# Fitting an antibody to the charged surface of PSF1

How does an antibody grip a surface that mixes acidic and basic side chains with greasy leucines and prolines? It has to cover the nonpolar patches while giving polar groups partners to replace the water they lose. That is the problem at this site on the probable DNA replication complex GINS protein PSF1 from Dictyostelium discoideum. All structures and outcomes here are computed, so experiments might tell a different story.

Target: MFTKTAIELIKELRGTDSIPHYNDTSIKATIDEMIALYEDLIKTITEHKEQKKEPFYLQHAITFHNSINRDKRCILAYLNERLNRIKEYRWSSGQSLLPDQLKERLSQNEIQFFSEYDKILTEYNSKVGLDLTIDPQPPKELYIEVRVIKELGEVVLNSGCTVNLNLNTTHFLKRSDITNLVKNGSLEHII

Starting antibody Fv: VH: QVQLVQSGAEVKKPGASVKVSCKAFGYTFTGYYMHWVRQAPGQGLEWVGWIFPNSGGTKYAQKFQGRVTMTRDTSISTAYMELSRLRSDDTAVYYCARLGDSYRSSGFYFDYWGQGTMVTVSS VL: DIQMTQSPSSVSASVGDRVTIACRASQSISNYLNWYQQRPGKAPQLLIYAASSLQSGVPSRFSGSGSGTDFTLTINSLQPEDFATYYCQQYYSTPYTFGGGTKLEIK

Predicted structure:
Amino acid sequence: MFTKTAIELIKELRGTDSIPHYNDTSIKATIDEMIALYEDLIKTITEHKEQKKEPFYLQHAITFHNSINRDKRCILAYLNERLNRIKEYRWSSGQSLLPDQLKERLSQNEIQFFSEYDKILTEYNSKVGLDLTIDPQPPKELYIEVRVIKELGEVVLNSGCTVNLNLNTTHFLKRSDITNLVKNGSLEHII
Amino acid sequence: QVQLVQSGAEVKKPGASVKVSCKAFGYTFTGYYMHWVRQAPGQGLEWVGWIFPNSGGTKYAQKFQGRVTMTRDTSISTAYMELSRLRSDDTAVYYCARLGDSYRSSGFYFDYWGQGTMVTVSS
Amino acid sequence: DIQMTQSPSSVSASVGDRVTIACRASQSISNYLNWYQQRPGKAPQLLIYAASSLQSGVPSRFSGSGSGTDFTLTINSLQPEDFATYYCQQYYSTPYTFGGGTKLEIK
């Protein structure tokens, strides 16, 4: 029965909400089937070239032709759907890097596709970010106002000064002294 | 209903081997990675490795490389972890856990866990 | 290997308190971080994936934040069922590694 392997590729994708392993074995088997069908089609046409119309000849030729086209459509649909899922993964993760578990499922060409797709998105976001800037280069703010989110108590700053950082209190402190505390969420920058 | 059911507790002597089983129910066993994670008494979680049941491919944490073997039998939807040359510090609860993911959520996480298998290694 | 450092190792708190647990990776892991809750004698259960995404069925009092190397799990208004051990876990690169755990105990 022609096209069975190609149909199973599509079923593999429909059966999961993930990106399954690239099925190079079934793709190769489907391509081999297409080549064999093409050879049979050419042989059929060549052997009956002088005959005007034989019902068997036409039925065989149509069957081979339709089977080749179905195999082709299934492979293209499989590959295209995988690429669509890779693109959607890039959007949902927001990350330029693939985790190892996903990389192991992709073909080399699919990994390259992700890399090129990421470059396009990163360049676009960089141009938009330059106009909108996620965090504009701060003016030369040597001191910022912060709220204490986590109780820190008495803290010695890099300058040697001691401050009491009690929960929910606000302070006007040198940014360089407290950068790590803001980064880790112990202090919140009040704008 | 996805469920992972593990084999019962084992007591072993140092130098022996143990083989823990994990039978999967309610999903296509060959479609998901199976991971193994252990937890010594009163301690944290430690990743041992994974097996992909479809291909039988495996990856192990370097700490266990050469002592652990993960296999599966797809006809009964069962994964196995065998740990050899047991030491007293291999005493732990061993969990199997299915790796869940979706391209729409970008998450990779252990969505279903077995009940755990206590392996005790004592003289 | 990516080392995951959790702090604090234990917390005593009362019902209704707000608790924050920190997790630091030895290198950038983007947002590829999970949080698990483990009750005594039970397997861990997923709370948060992708640093900040709440798993279905998890109460909204749980939240996660962070990216790169520094991550936090926050529990607003503690409930009696929240007294458990919490683990962060990176899934950027194998071997997958867990934090040392944070035991949350009733005061």

Numbering runs sequentially along each chain. Each mutant is compared with the baseline, the best design so far.

## 1. What does heavy-chain F52Y + S105E do?

Result: Computed binding holds steady, and the baseline stays. Tyrosine rests against target His21 as phenylalanine did, while glutamate, like serine, only grazes target Ser92.

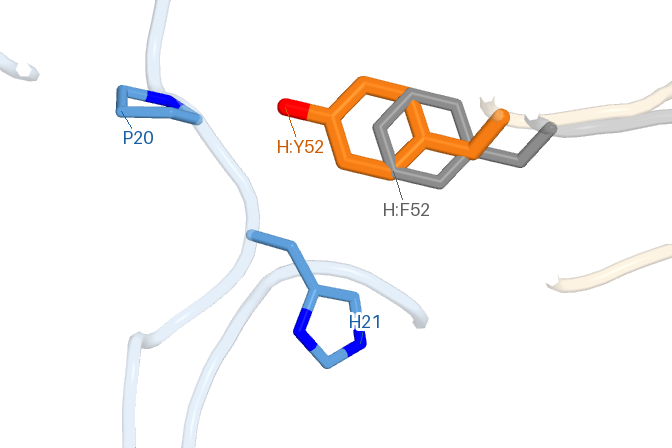
Heavy-chain F52Y beside target Pro20 and His21, with the old side chain gray, the new one orange and target residues blue. These views use one predicted model apiece and draw its polar contacts as dashes; some don't hold up in repeat predictions, and the text doesn't count them.

## 2. How about heavy-chain H35S + F52H?

Result: The swaps are predicted to be harmless, but are not kept. Heavy-chain position 35 loses a faint contact with target Gln101. The pose shifts, and heavy-chain position 52 trades packing against target His21 for a hydrogen bond to Glu104, perhaps an even exchange.

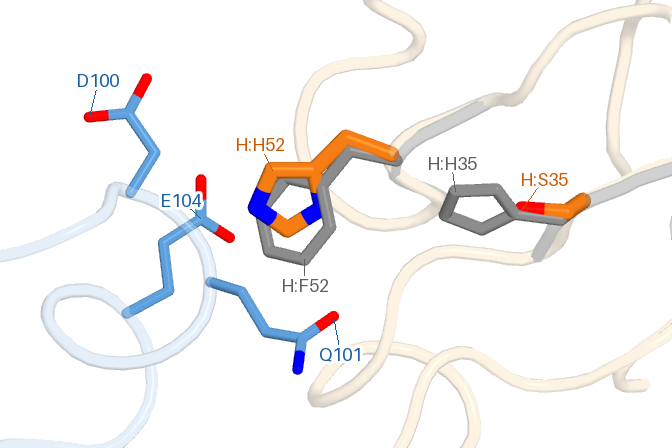
Heavy-chain H35S + F52H near target Asp100, Gln101 and Glu104, with the old binder overlaid on the new pose.

## 3. What follows from heavy-chain F52Y + light-chain Y32W?

Result: Predicted binding is about the same, leaving the baseline in place. Tryptophan adds contact with target Leu98 but gives up tyrosine's hydrogen bond to the Leu97 backbone. In the shifted pose, heavy-chain Tyr52 only brushes target His21.

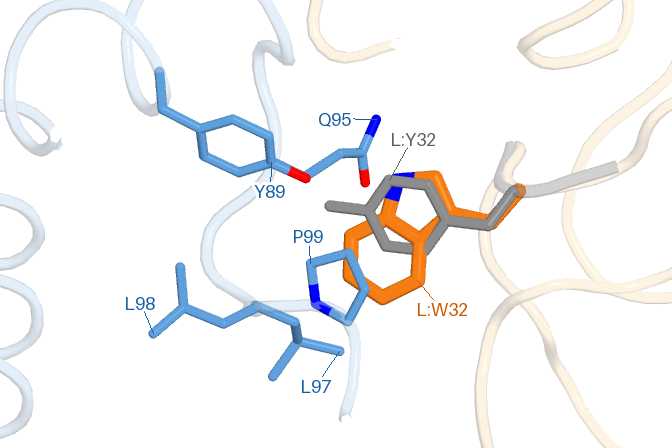
Light-chain Y32W near target Gln95, Leu97, Leu98 and Pro99, with the old binder overlaid.

## 4. How does heavy-chain F52Y + G57Y fare?

Result: This is a slightly better predicted binder and becomes the baseline. Heavy-chain Gly57 had no lasting contact; now both new tyrosines lie against target His21. Covering that ring may help, although the pose also moves and heavy-chain Lys59 meets target Glu104.

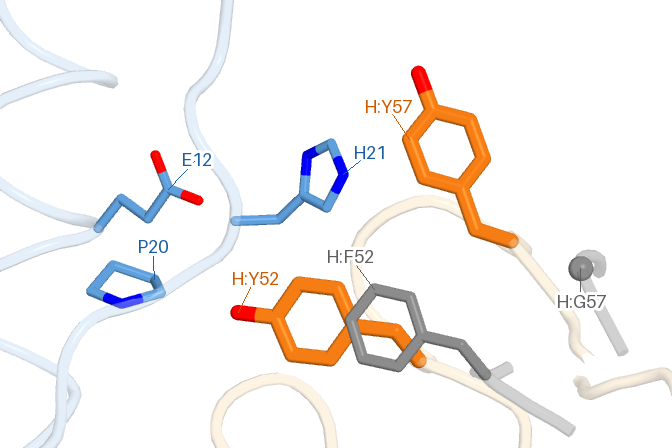
Heavy-chain F52Y + G57Y with target Glu12, Pro20 and His21.

## 5. What happens with heavy-chain Y57G + L99E?

Result: Computed binding goes down sharply, and the mutant is dropped. Glycine gives up the contact with target His21. Heavy-chain Leu99 leaned on target Gln101, whereas its replacement forms a salt bridge with target Arg105.

Heavy-chain Asp101 loses its own bridge to that arginine, and heavy-chain Ser102 and Tyr103 lose hydrogen bonds to the target Asp17 backbone. The new acid may compete for an occupied partner and unsettle the CDR-H3 loop.

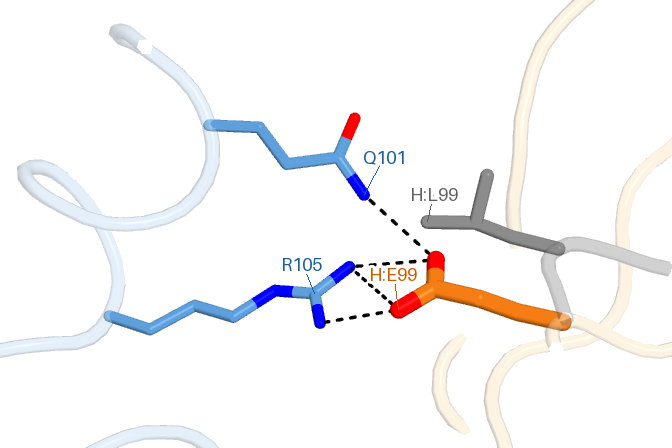
Heavy-chain L99E with target Gln101 and Arg105.

## 6. What about heavy-chain Y57G + S102H?

Result: The pair is predicted to be harmless, and the baseline stands. Neither new residue holds a contact, so serine's hydrogen bonds to target Asp17 disappear along with tyrosine's packing against His21. Heavy-chain Asp101 picks up target Ser18, but the contacts do not clearly explain this tolerance.

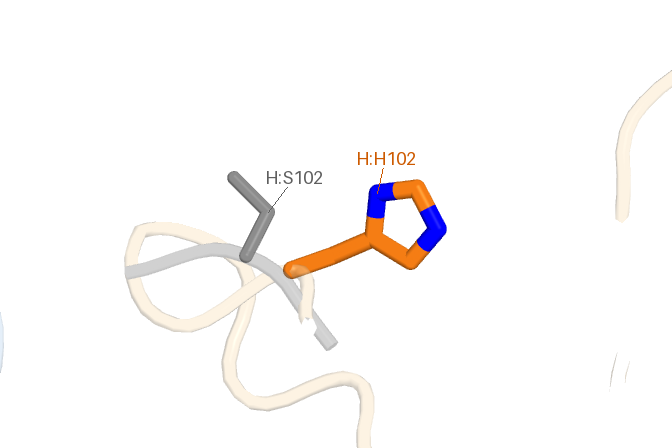
Heavy-chain S102H with the old binder overlaid and no target residue near enough to draw.

## 7. Where does heavy-chain Y57G + light-chain Y91H lead?

Result: Computed binding is little changed, so neither swap is kept. Glycine again leaves target His21, which heavy-chain Tyr33 now meets in a shifted pose, possibly compensating. Light-chain position 91 skims target Pro99 with either ring.

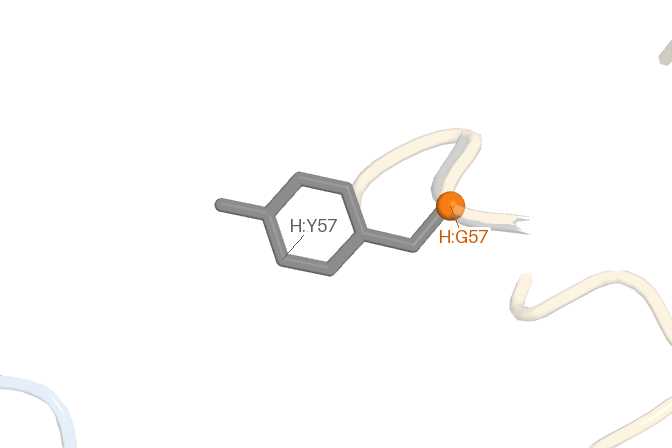
Heavy-chain Y57G with the old binder overlaid and no target residue within drawing range.

## 8. What does heavy-chain Y57G + S105N do?

Result: The swaps are predicted to boost binding slightly. Asparagine only grazes target Ser92, as serine did, and glycine gives up target His21. The pose shifts, and no new contact accounts for the gain. The new baseline differs from the start by heavy-chain F52Y + S105N.

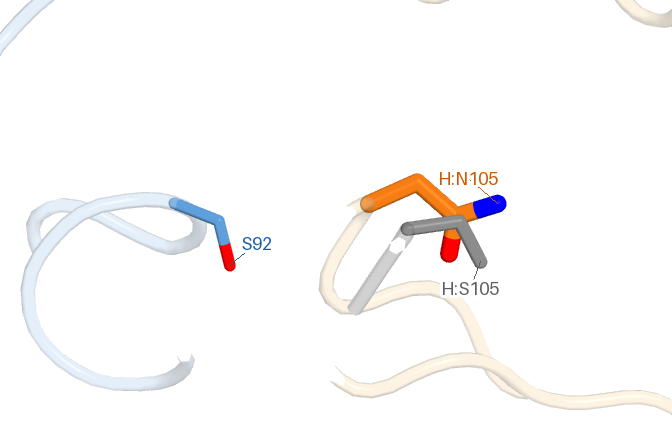
Heavy-chain S105N beside target Ser92, with the old binder overlaid.

## 9. How does heavy-chain S102T + N105S fare?

Result: This poorer predicted binder is set aside. Threonine keeps the hydrogen bond to the target Asp17 backbone but loses the one to its side chain. Heavy-chain position 105 still just brushes target Ser92. Since mutant 6 tolerates losing both bonds, that loss alone is an unconvincing explanation.

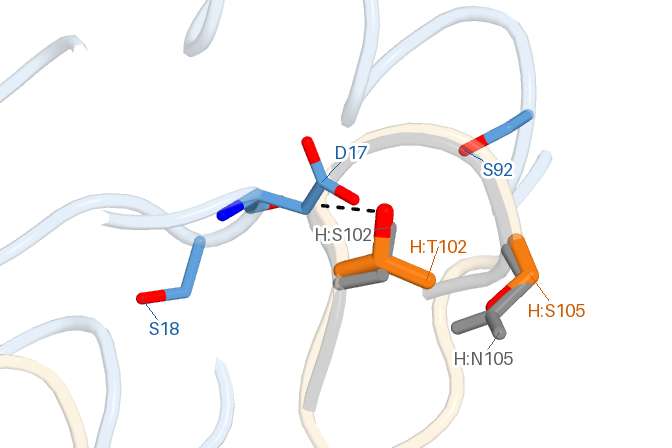
Heavy-chain S102T + N105S with target Asp17, Ser18 and Ser92.

## 10. What happens with light-chain S30G + T94Y?

Result: Computed binding goes up, and both swaps join the baseline. Glycine surrenders serine's hydrogen bond to target Gln95. Tyrosine keeps threonine's backbone hydrogen bond to target Asp100 and replaces its side-chain bond with packing.

The tyrosine also lies against target Glu104 and hydrogen-bonds to it and to Gln101, which light-chain Tyr96 releases. A long aromatic side chain with a polar tip plausibly suits this helix, though neither swap is tested alone.

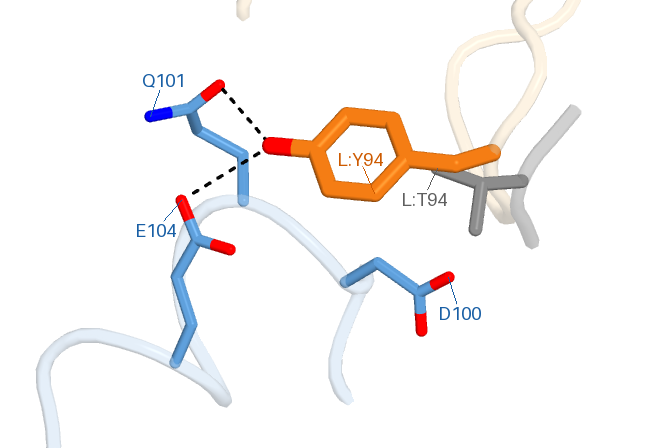
Light-chain T94Y with target Asp100, Gln101 and Glu104.

## 11. What about heavy-chain S106A?

Result: The swap is predicted to be harmless, but is not adopted. Alanine nestles against target Tyr89, Ser92 and Ser93 as serine does, although a backbone hydrogen bond to Tyr89 goes. Small size may matter more here than the hydroxyl.

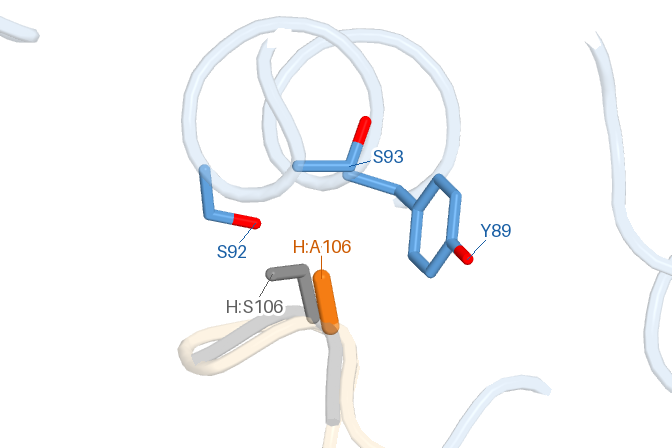
Heavy-chain S106A with target Tyr89, Ser92 and Ser93.

## 12. Where does heavy-chain N105S + light-chain G30T + Y94T lead?

Result: The mutant is less likely to bind, by the model, and the baseline holds. Light-chain Thr30 sits more firmly against target Gln95 than glycine does, and heavy-chain position 105 stays peripheral. Light-chain Thr94 bonds to target Asp100 but misses Gln101 and Glu104, a plausible source of the decline.

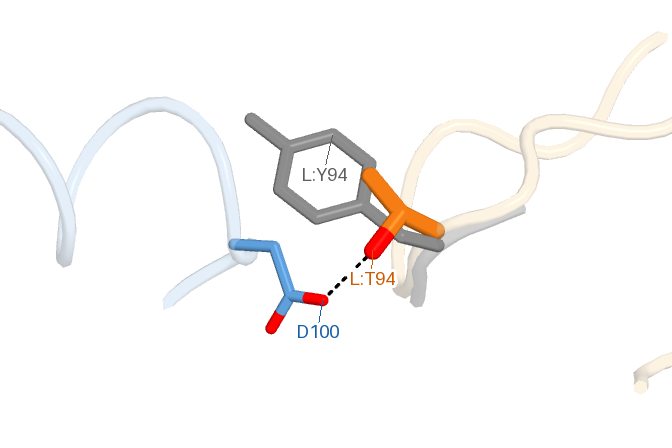
Light-chain Y94T beside target Asp100, with the old binder overlaid.

## 13. What does heavy-chain R104K do?

Result: Computed binding stays roughly level, and arginine is retained. Lysine keeps the positive charge but loses the salt bridges to target Asp17 and Glu88. A new bridge between heavy-chain Lys59 and target Glu104 may offset that.

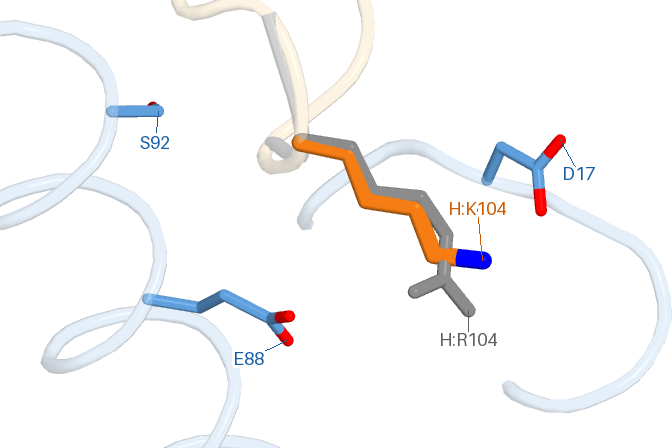
Heavy-chain R104K with target Asp17, Glu88 and Ser92.

## 14. How does heavy-chain N105S + light-chain G30Y + Y94T fare?

Result: The combination is predicted to diminish binding and is dropped. Light-chain Tyr30 covers target Gln95 and Leu97, which glycine only skims, while heavy-chain position 105 still grazes target Ser92. Light-chain position 94 again loses target Gln101 and Glu104, and the added ring apparently cannot make up for the two reversions.

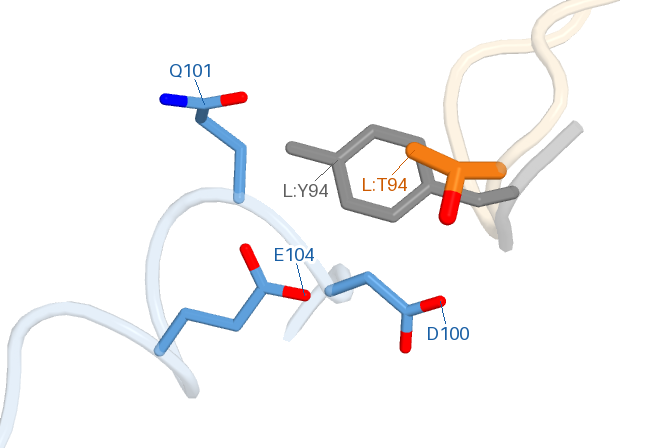
Light-chain Y94T with target Asp100, Gln101 and Glu104.

## What does this target want from a binder?

The best design is mutant 10, a far better predicted binder than the start, with a confidently modelled interface. It carries heavy-chain F52Y + S105N and light-chain S30G + T94Y.

Final sequence: VH: QVQLVQSGAEVKKPGASVKVSCKAFGYTFTGYYMHWVRQAPGQGLEWVGWIYPNSGGTKYAQKFQGRVTMTRDTSISTAYMELSRLRSDDTAVYYCARLGDSYRNSGFYFDYWGQGTMVTVSS VL: DIQMTQSPSSVSASVGDRVTIACRASQSIGNYLNWYQQRPGKAPQLLIYAASSLQSGVPSRFSGSGSGTDFTLTINSLQPEDFATYYCQQYYSYPYTFGGGTKLEIK

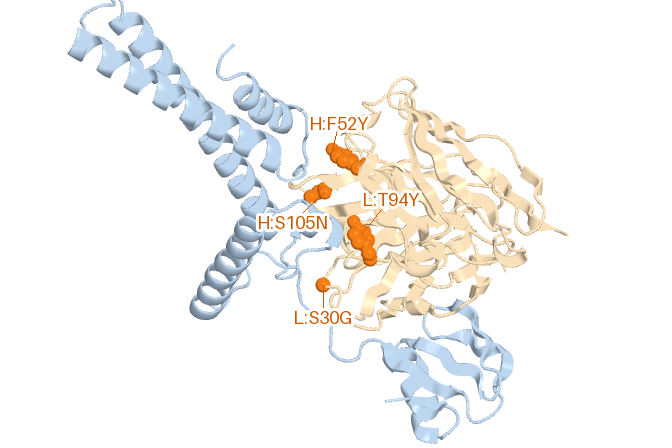
The final complex, with the target pale blue, the binder pale orange and side chains that differ from the start as orange spheres.

The predictions favor aromatic packing edged with polar contacts. Heavy-chain Tyr103 spans the target's Asp17 loop and Arg85 helix, and heavy-chain Phe108 covers target Tyr89, Pro99 and Leu102. Light-chain Tyr32 and Tyr92 lie against target Leu97 and Pro99. Of these four rings, only light-chain Tyr32 is varied, and tryptophan appears tolerated there.

The model also favors light-chain Tyr94, reaching target Gln101 and Glu104, together with light-chain Gly30 and heavy-chain Asn105, though their separate contributions are unresolved. Heavy-chain position 106 accepts small serine or alanine, and 104 accepts either arginine or lysine.

The predictions argue for keeping heavy-chain Leu99 against target Gln101 and heavy-chain Asp101 paired with target Arg105. They suggest avoiding an acid at heavy-chain position 99, and combinations that return heavy-chain 105 to serine or light-chain 94 to threonine.